Fitting a nanobody to a glycine-rich sheet

A β-sheet rich in glycine offers few side chains to grip, and exposed backbone lying among charged groups asks a binder to balance close packing against electrostatics. This was the problem posed by a transferrin-binding protein-like solute binding protein from Sinorhizobium, possibly represented here by a single domain. All structures and outcomes below were predicted by computer, and none was verified experimentally.

Target: MYVDTVGYDVMSADAALDVDFGDNTARFRTNNTRLEAGGTAANLDMSGKLDIAAGGLSGNIATADQSMSGTVDGRFYGSGAQEVGGTFDLKGNSATMVGGYGTVKQP

Starting nanobody: QVQLVESGGGLVQAGGSLRLSCAASGSIDIIEFSGWYRQAPGKQRELVAAIKRNGKTYYADSVKGRFTLSRDNAKNTVYLQMNSLKPEDTAVYYCNVLDRGFYWGQGTQVTVSS

Modelled complex:
């Protein structure tokens, strides 16, 4: 799973989405955020709550250090909704983080 | 599986223009996110421009007003129109595409001479 870019740096992270169809909610999180140039940035791990409605998923997210916040969206893929893909954008003081994610349903 | 074909790079004089293309083919569903990135020698790769499925675009401050990102959804192709090119725009330009997974092109060289 790959997450793009803060301050024009290229980054990646492990993304997870925990879906609760009973509540029509999901929790988005990333872990192990790392820079393409090297090193880790756990302070930029993201988390947030999404609502599930007709047309997909949407919600608010923030970084672990609370320096950036914004929105995340998603949609289900496959006949059994076994995949989710979407995008995010976050803003902080003089910074922007924008990118995308994909996840696969785990048993 | 998605394959990306980048084209449009080359040598151009300062003040000139180039148009980069990134054509996606293969098992395409919906492109959620696509971007152009660049890497100059000795520097890390940086975002130049990006577009989300809903059409919202983002540009690096260094290219804003000079570069325009667009797409042709029927051809699954993303374009970067680069105007008023400067020597500091010299880099290898990479596109990426997100369709459930991320796919990267192999890059195209842009060289801007003074």
């Amino acid at each position: 799973m790959y997450v793009d870019t803060v301050g024009y740096d290229v980054m990646s992270a492990d993304a997870a989405l925990d879906v609760d169809f009973g509540d029509n909610t999901a929790r988005f999180r990333t872990n192990n955020t790392r820079l393409e140039a090297g090193g880790t940035a756990a302070n930029l791990d993201m988390s947030g709550k999404l609502d599930i409605a007709a047309g997909g998923l949407s919600g608010n997210i923030a970084t672990a250090d609370q320096s950036m916040s914004g929105t995340v969206d998603g949609r289900f893929y496959g006949s059994g909704a076994q995949e989710v893909g979407g995008t995010f954008d976050l803003k902080g003081n003089s910074a922007t983080m924008v990118g995308g994610y994909g996840t696969v349903k785990q048993p | 599986q998605v394959q990306l074909v980048e084209s449009g790079g080359g040598l151009v004089q300062a003040g000139g223009s180039l148009r980069l293309s990134c054509a996606a083919s293969g098992s395409i569903d919906i492109i959620e996110f696509s971007g152009w990135y660049r890497q100059a020698p000795g520097k890390q790769r940086e975002l130049v421009a990006a577009i989300k499925r809903n059409g919202k675009t983002y540009y690096a401050d260094s290219v804003k007003g000079r570069f325009t990102l667009s797409r042709d959804n029927a051809k699954n192709t993303v374009y970067l129109q680069m105007n008023s090119l400067k020597p500091e725009d010299t880099a290898v330009y990479y596109c990426n595409v997100l369709d459930r997974g991320f796919y990267w092109g192999q890059g195209t060289q842009v060289t801007v001479s003074s």

Numbering runs sequentially along each chain rather than following an antibody scheme. Each trial altered the nanobody and was compared with the parent sequence, the best design up to that point.

Trial 1. R53E reversed the charge of CDR2 Arg53, which lay near the target's Arg75. The calculation was indifferent, and the parent sequence stayed. Glu53 formed a salt bridge with Arg75, but its gain may have been offset by the cost of shedding water.

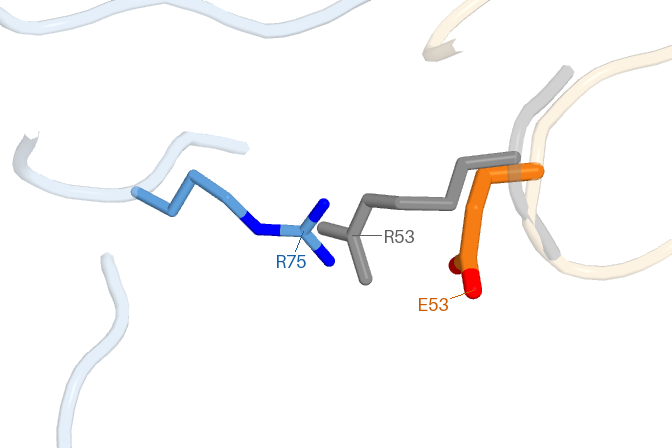
R53E near target Arg75, with the old side chain gray, the new one orange and target residues blue. Each close-up shows one of several predicted models, with close polar atoms joined by dashes; only those that persist from model to model count as bonds in the text.

Trial 2. E32L replaced a CDR1 glutamate that touched target Arg75, hydrogen-bonded to Tyr77 and sat near the like-charged Asp73. The calculation favored it, and it entered the parent sequence. Leu32 packed against Arg75 and Gly85, probably relieving repulsion while covering exposed sheet.

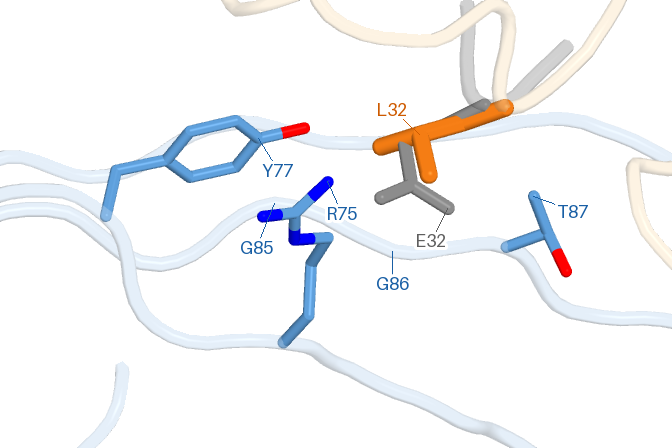
E32L with target Arg75, Tyr77 and Gly85.

Trial 3. K52L was paired with F102N. In CDR2, Lys52 had formed salt bridges with target Asp73 and Asp89 and a hydrogen bond with Thr87; in CDR3, Phe102 had rested on target Tyr2 and Gly100. The pair was strongly disfavored and dropped. The nanobody shifted, Leu52 retained only Thr87, and Asn102 found no stable partner. Either loss could have mattered.

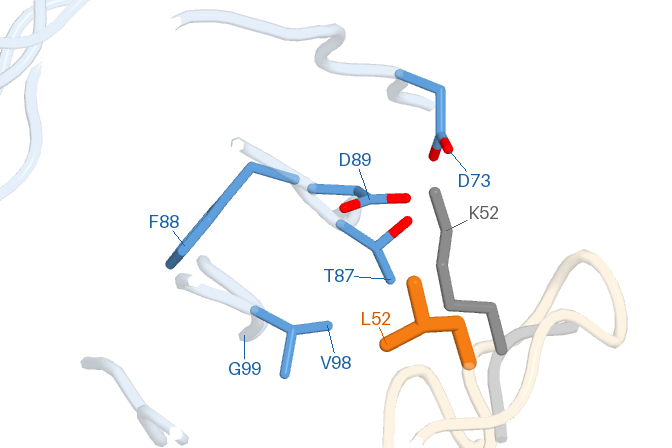
K52L with target Asp73, Thr87 and Asp89.

Trial 4. L98V shortened a CDR3 side chain lying on target Gly100. Neither version was preferred, so leucine remained. Valine reached the same glycine, suggesting that a smaller hydrophobic group sufficed.

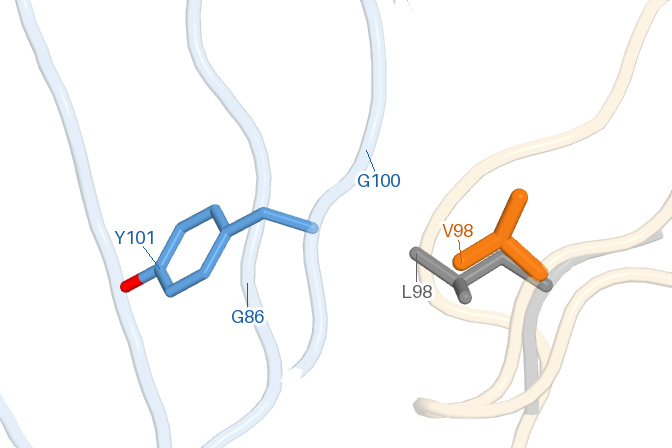
L98V with target Gly100 and Tyr101.

Trial 5. R53I and Y58F altered CDR2, where Arg53 faced target Arg75, and Tyr58 hydrogen-bonded to target Asp89 while touching Thr96 and Val98. Favored by the calculation, both joined the parent sequence. Ile53 only grazed Arg75, while Phe58 kept the ring's packing without the hydrogen bond. Removing repulsion may have helped, although trial 1 had done that without benefit, and neither replacement can be credited alone.

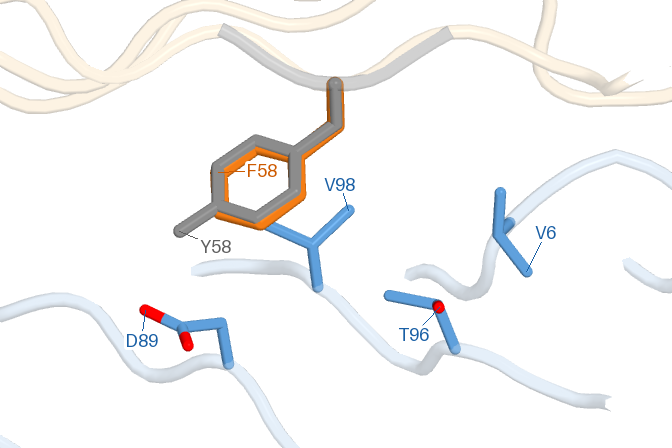
Y58F with target Asp89, Thr96 and Val98.

Trial 6. D29K and L32I changed CDR1, where Asp29 brushed target Tyr77 and Leu32 lay on Arg75 and Gly85. The calculation disfavored the combination, which was discarded. Lys29 made no lasting contact, and Ile32 exchanged Arg75 for Tyr77 and Gly86. The added positive charge or the altered branching might have been responsible.

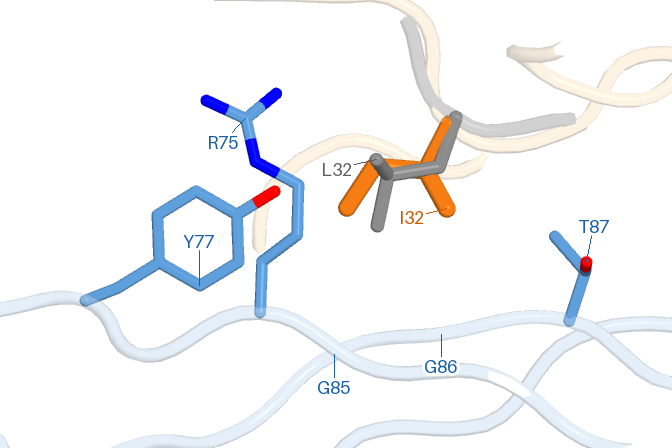
L32I with target Arg75, Tyr77, Gly85 and Gly86.

Trial 7. K52L again removed the lysine held by target Asp73, Thr87 and Asp89, now alongside D99G at a CDR3 aspartate with no steady target contact. This variant was disfavored and set aside. Leu52 touched target Thr87, Asp89 and Val98, while the binder's Gly99 engaged nothing. The new packing apparently failed to repay lost salt bridges or a looser loop.

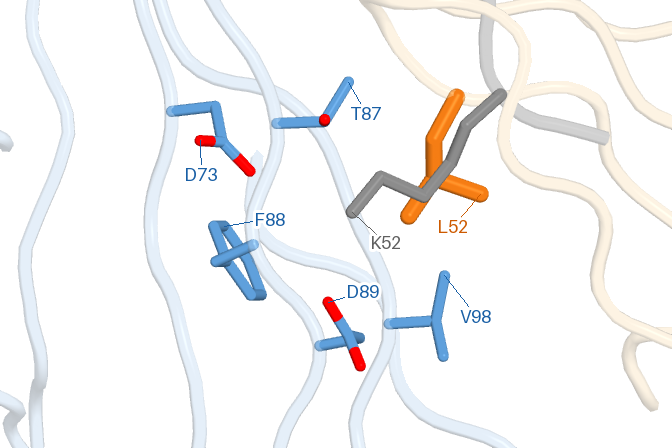
K52L with target Asp73, Thr87, Asp89 and Val98.

Trial 8. F33Y and R100Y were made together. In CDR1, Phe33 had covered target Val98 and Gly99; in CDR3, Arg100 had lain against target Tyr77 and formed a salt bridge with Glu83. The calculation disfavored them heavily, and neither was kept. Tyr33 lost Val98, and Tyr100 touched both former partners without the charge pairing. Both losses plausibly contributed.

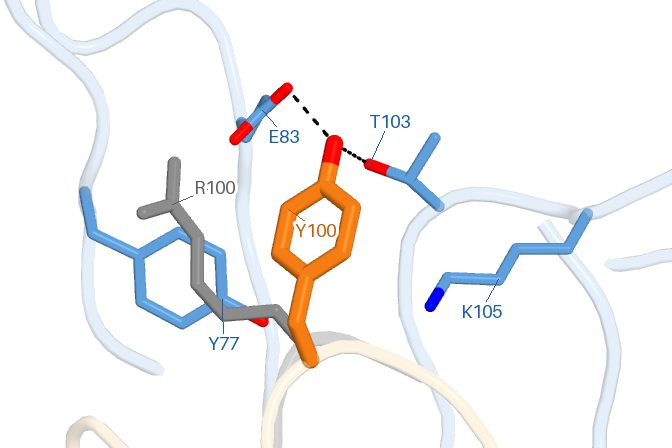
R100Y with target Tyr77 and Glu83.

Trial 9. D99G alone removed the CDR3 side chain that lacked a steady target partner. It was strongly disfavored and not retained. Glycine made no contact either, and only a framework contact, from Glu46 to target Tyr8, disappeared. The contacts explain little; aspartate may have supported the loop's shape.

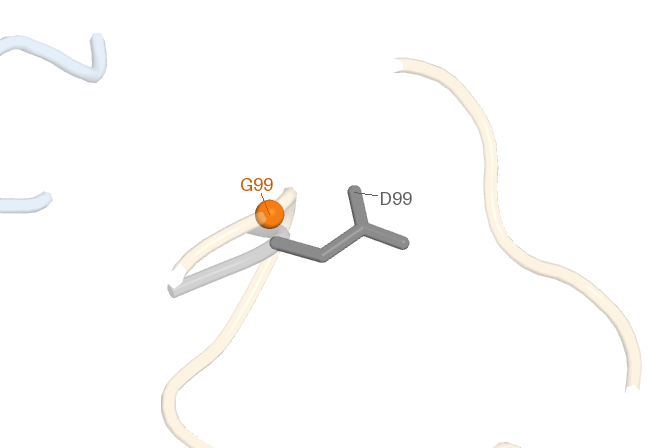
D99G, with no target residue close enough to draw.

Trial 10. F102N alone replaced the ring resting on target Tyr2 and Gly100. The calculation disfavored it, so phenylalanine stayed. Asn102 touched Tyr2 but not Gly100, and a small polar amide probably suited this patch poorly.

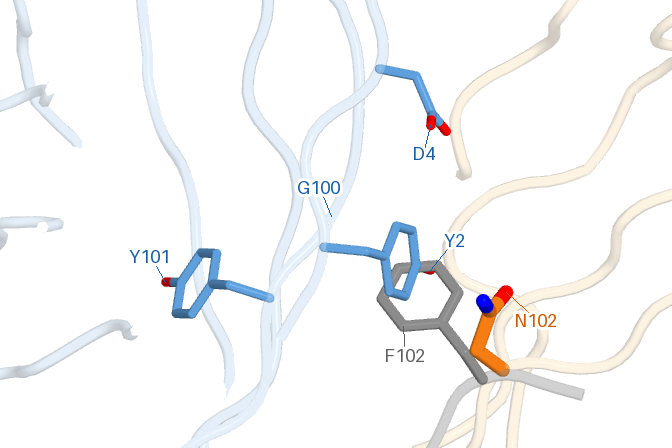
F102N with target Tyr2 and Gly100.

Trial 11. F102M substituted a flexible hydrophobic chain for that same ring on target Tyr2 and Gly100. The result was about even, leaving the parent sequence unchanged. Met102 also lost Gly100, but packed against Tyr2 and made a backbone hydrogen bond to it. Aromaticity thus seemed dispensable.

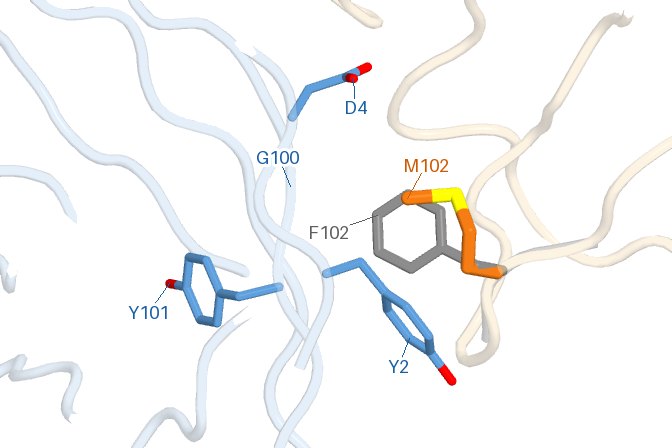
F102M with target Tyr2 and Gly100.

Trial 12. I31G was combined with K52L and D99G. Neither CDR1 Ile31 nor Asp99 had steadily touched the target, whereas Lys52 bonded to target Asp73, Thr87 and Asp89. The calculation favored this set, which became the parent sequence. The nanobody repositioned: Gly31 skimmed target Arg75, Leu52 lay on Thr87 and Asp89, and Phe33 gained target Thr87 and Gly100. The binder's Gly99 made a backbone-to-backbone hydrogen bond with target Gly102. Only I31G distinguished this variant from trial 7, so it tipped the outcome in this background, perhaps by letting CDR1 adjust to a new fit.

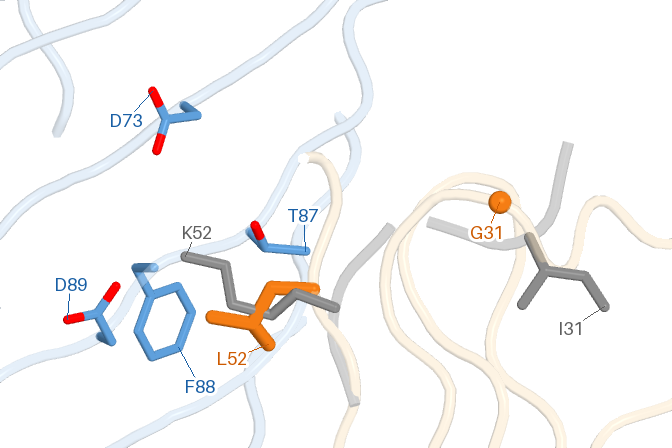
K52L and I31G, with target Asp73, Thr87 and Asp89.

Trial 13. F58Y and F102A altered rings that now touched target Thr96 (Phe58) and Met1, Tyr2 and Tyr101 (Phe102). The calculation showed no clear preference, and neither was adopted. Tyr58 added target Val98, Ala102 lost steady contact, and the backbone bond to target Gly102 vanished. Either these interactions were modest, or gains masked losses.

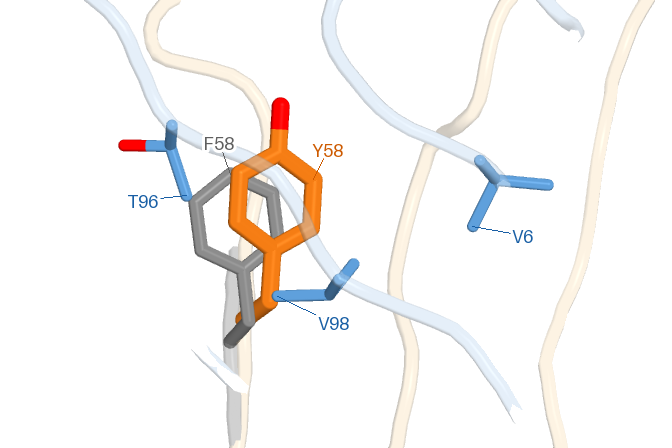
F58Y with target Thr96 and Val98.

Trial 14. I53V and F58L shrank CDR2 side chains. Ile53 had covered target Asp73, Gly74, Arg75 and Thr87, with a backbone hydrogen bond to Thr87, while Phe58 touched Thr96. The pair was sharply disfavored and dropped. Val53 stayed well connected but left Gly74, and Leu58 moved to target Val98. Contacts with target Tyr77 and Gly102 also disappeared, suggesting a wider disturbance attributable to neither replacement alone.

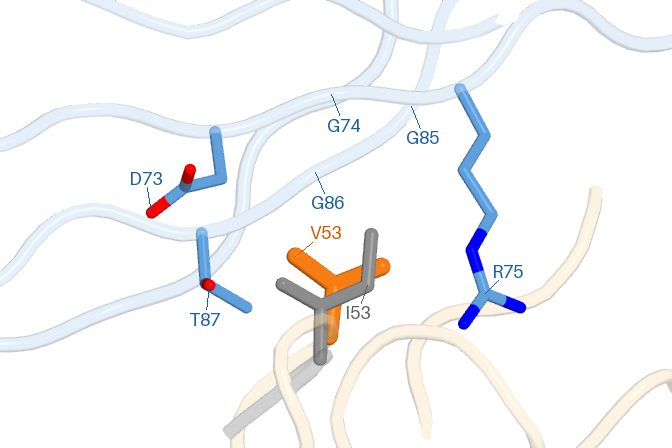
I53V with target Asp73, Gly74, Arg75 and Thr87.

Trial 15. N54G removed a CDR2 side chain that just reached target Asp73. The calculation was neutral, and asparagine remained. Gly54 only brushed Arg75, consistent with a peripheral position.

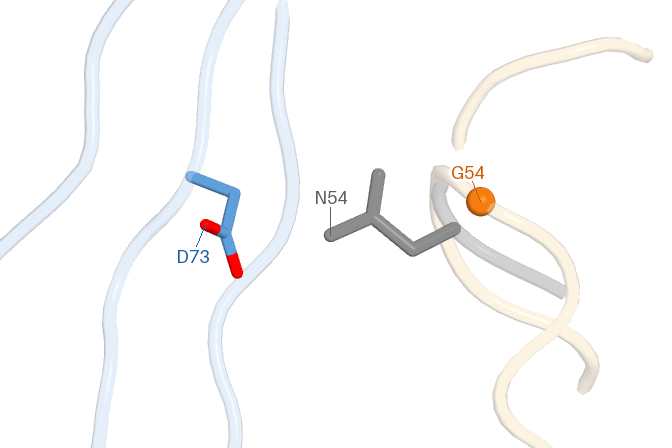
N54G near target Asp73.

Trial 16. G99A added a methyl group to the binder residue whose backbone bonded to target Gly102. It was strongly disfavored, so glycine stayed. That bond vanished, and Phe33 lost target Val98. Since trial 13 had lost the bond without clear penalty, the methyl probably also crowded the loop or restricted its conformation in this arrangement.

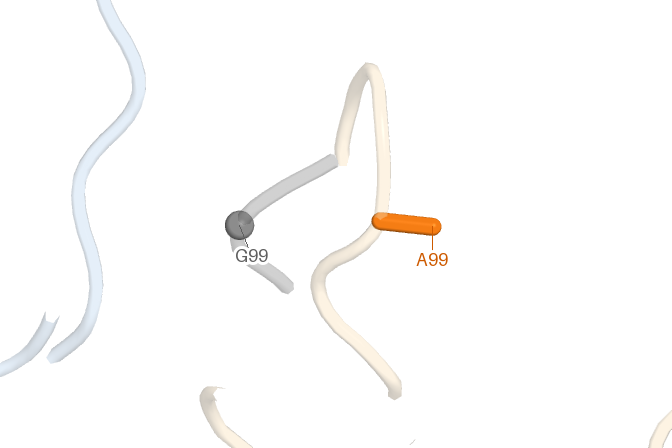
G99A with the old binder laid onto the new pose and no target residue close enough to draw.

Trial 17. F33Y added a hydroxyl to the ring covering target Thr87, Val98, Gly99 and Gly100. The calculation disfavored it, and phenylalanine was retained. Tyr33 lost Val98, as in trial 8, and the backbone bond to target Gly102 broke. The hydroxyl probably fitted poorly against this flat patch, despite a new salt bridge between binder Asp29 and target Arg75.

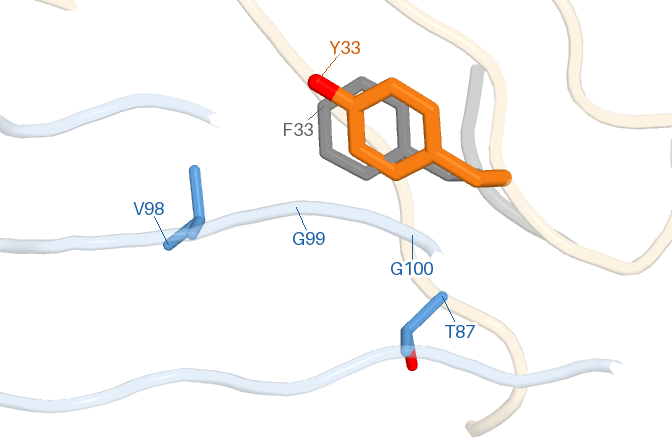
F33Y with target Thr87, Val98, Gly99 and Gly100.

The best design came from trial 12 and carried I31G, E32L, K52L, R53I, Y58F and D99G. The calculation favored it greatly over the start and modelled its interface confidently.

Final nanobody: QVQLVESGGGLVQAGGSLRLSCAASGSIDIGLFSGWYRQAPGKQRELVAAILINGKTFYADSVKGRFTLSRDNAKNTVYLQMNSLKPEDTAVYYCNVLGRGFYWGQGTQVTVSS

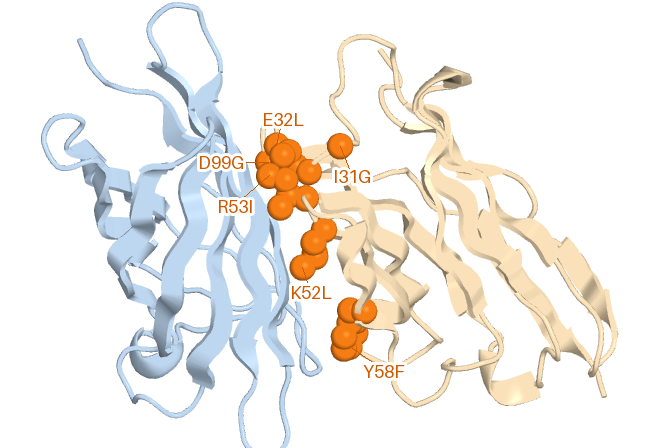
The final complex, with the target pale blue, the binder pale orange and changed side chains as orange spheres.

For this target, the predictions favored hydrophobic cover over the sheet: binder Phe33 on target Thr87 and Val98 through Gly100, Leu32 on Gly85, and Ile53 across Asp73 through Arg75. Binder position 58 accepted either aromatic ring tried, and position 98 either leucine or valine. Position 102, beside target Tyr2, tolerated phenylalanine or methionine, and alanine when paired with Tyr58. Around this core, binder Arg100 paired with target Glu83, Lys56 with Asp89, and framework Tyr37 hydrogen-bonded to Asp4, though their individual worth was not isolated.

Binder Leu52 and Gly99 were favored only in company with Gly31, so these are best carried together. The predictions argued against glutamate at binder position 32, tyrosine at 33, asparagine at 102, alanine at 99 in the final arrangement, and shrinking 53 and 58 together.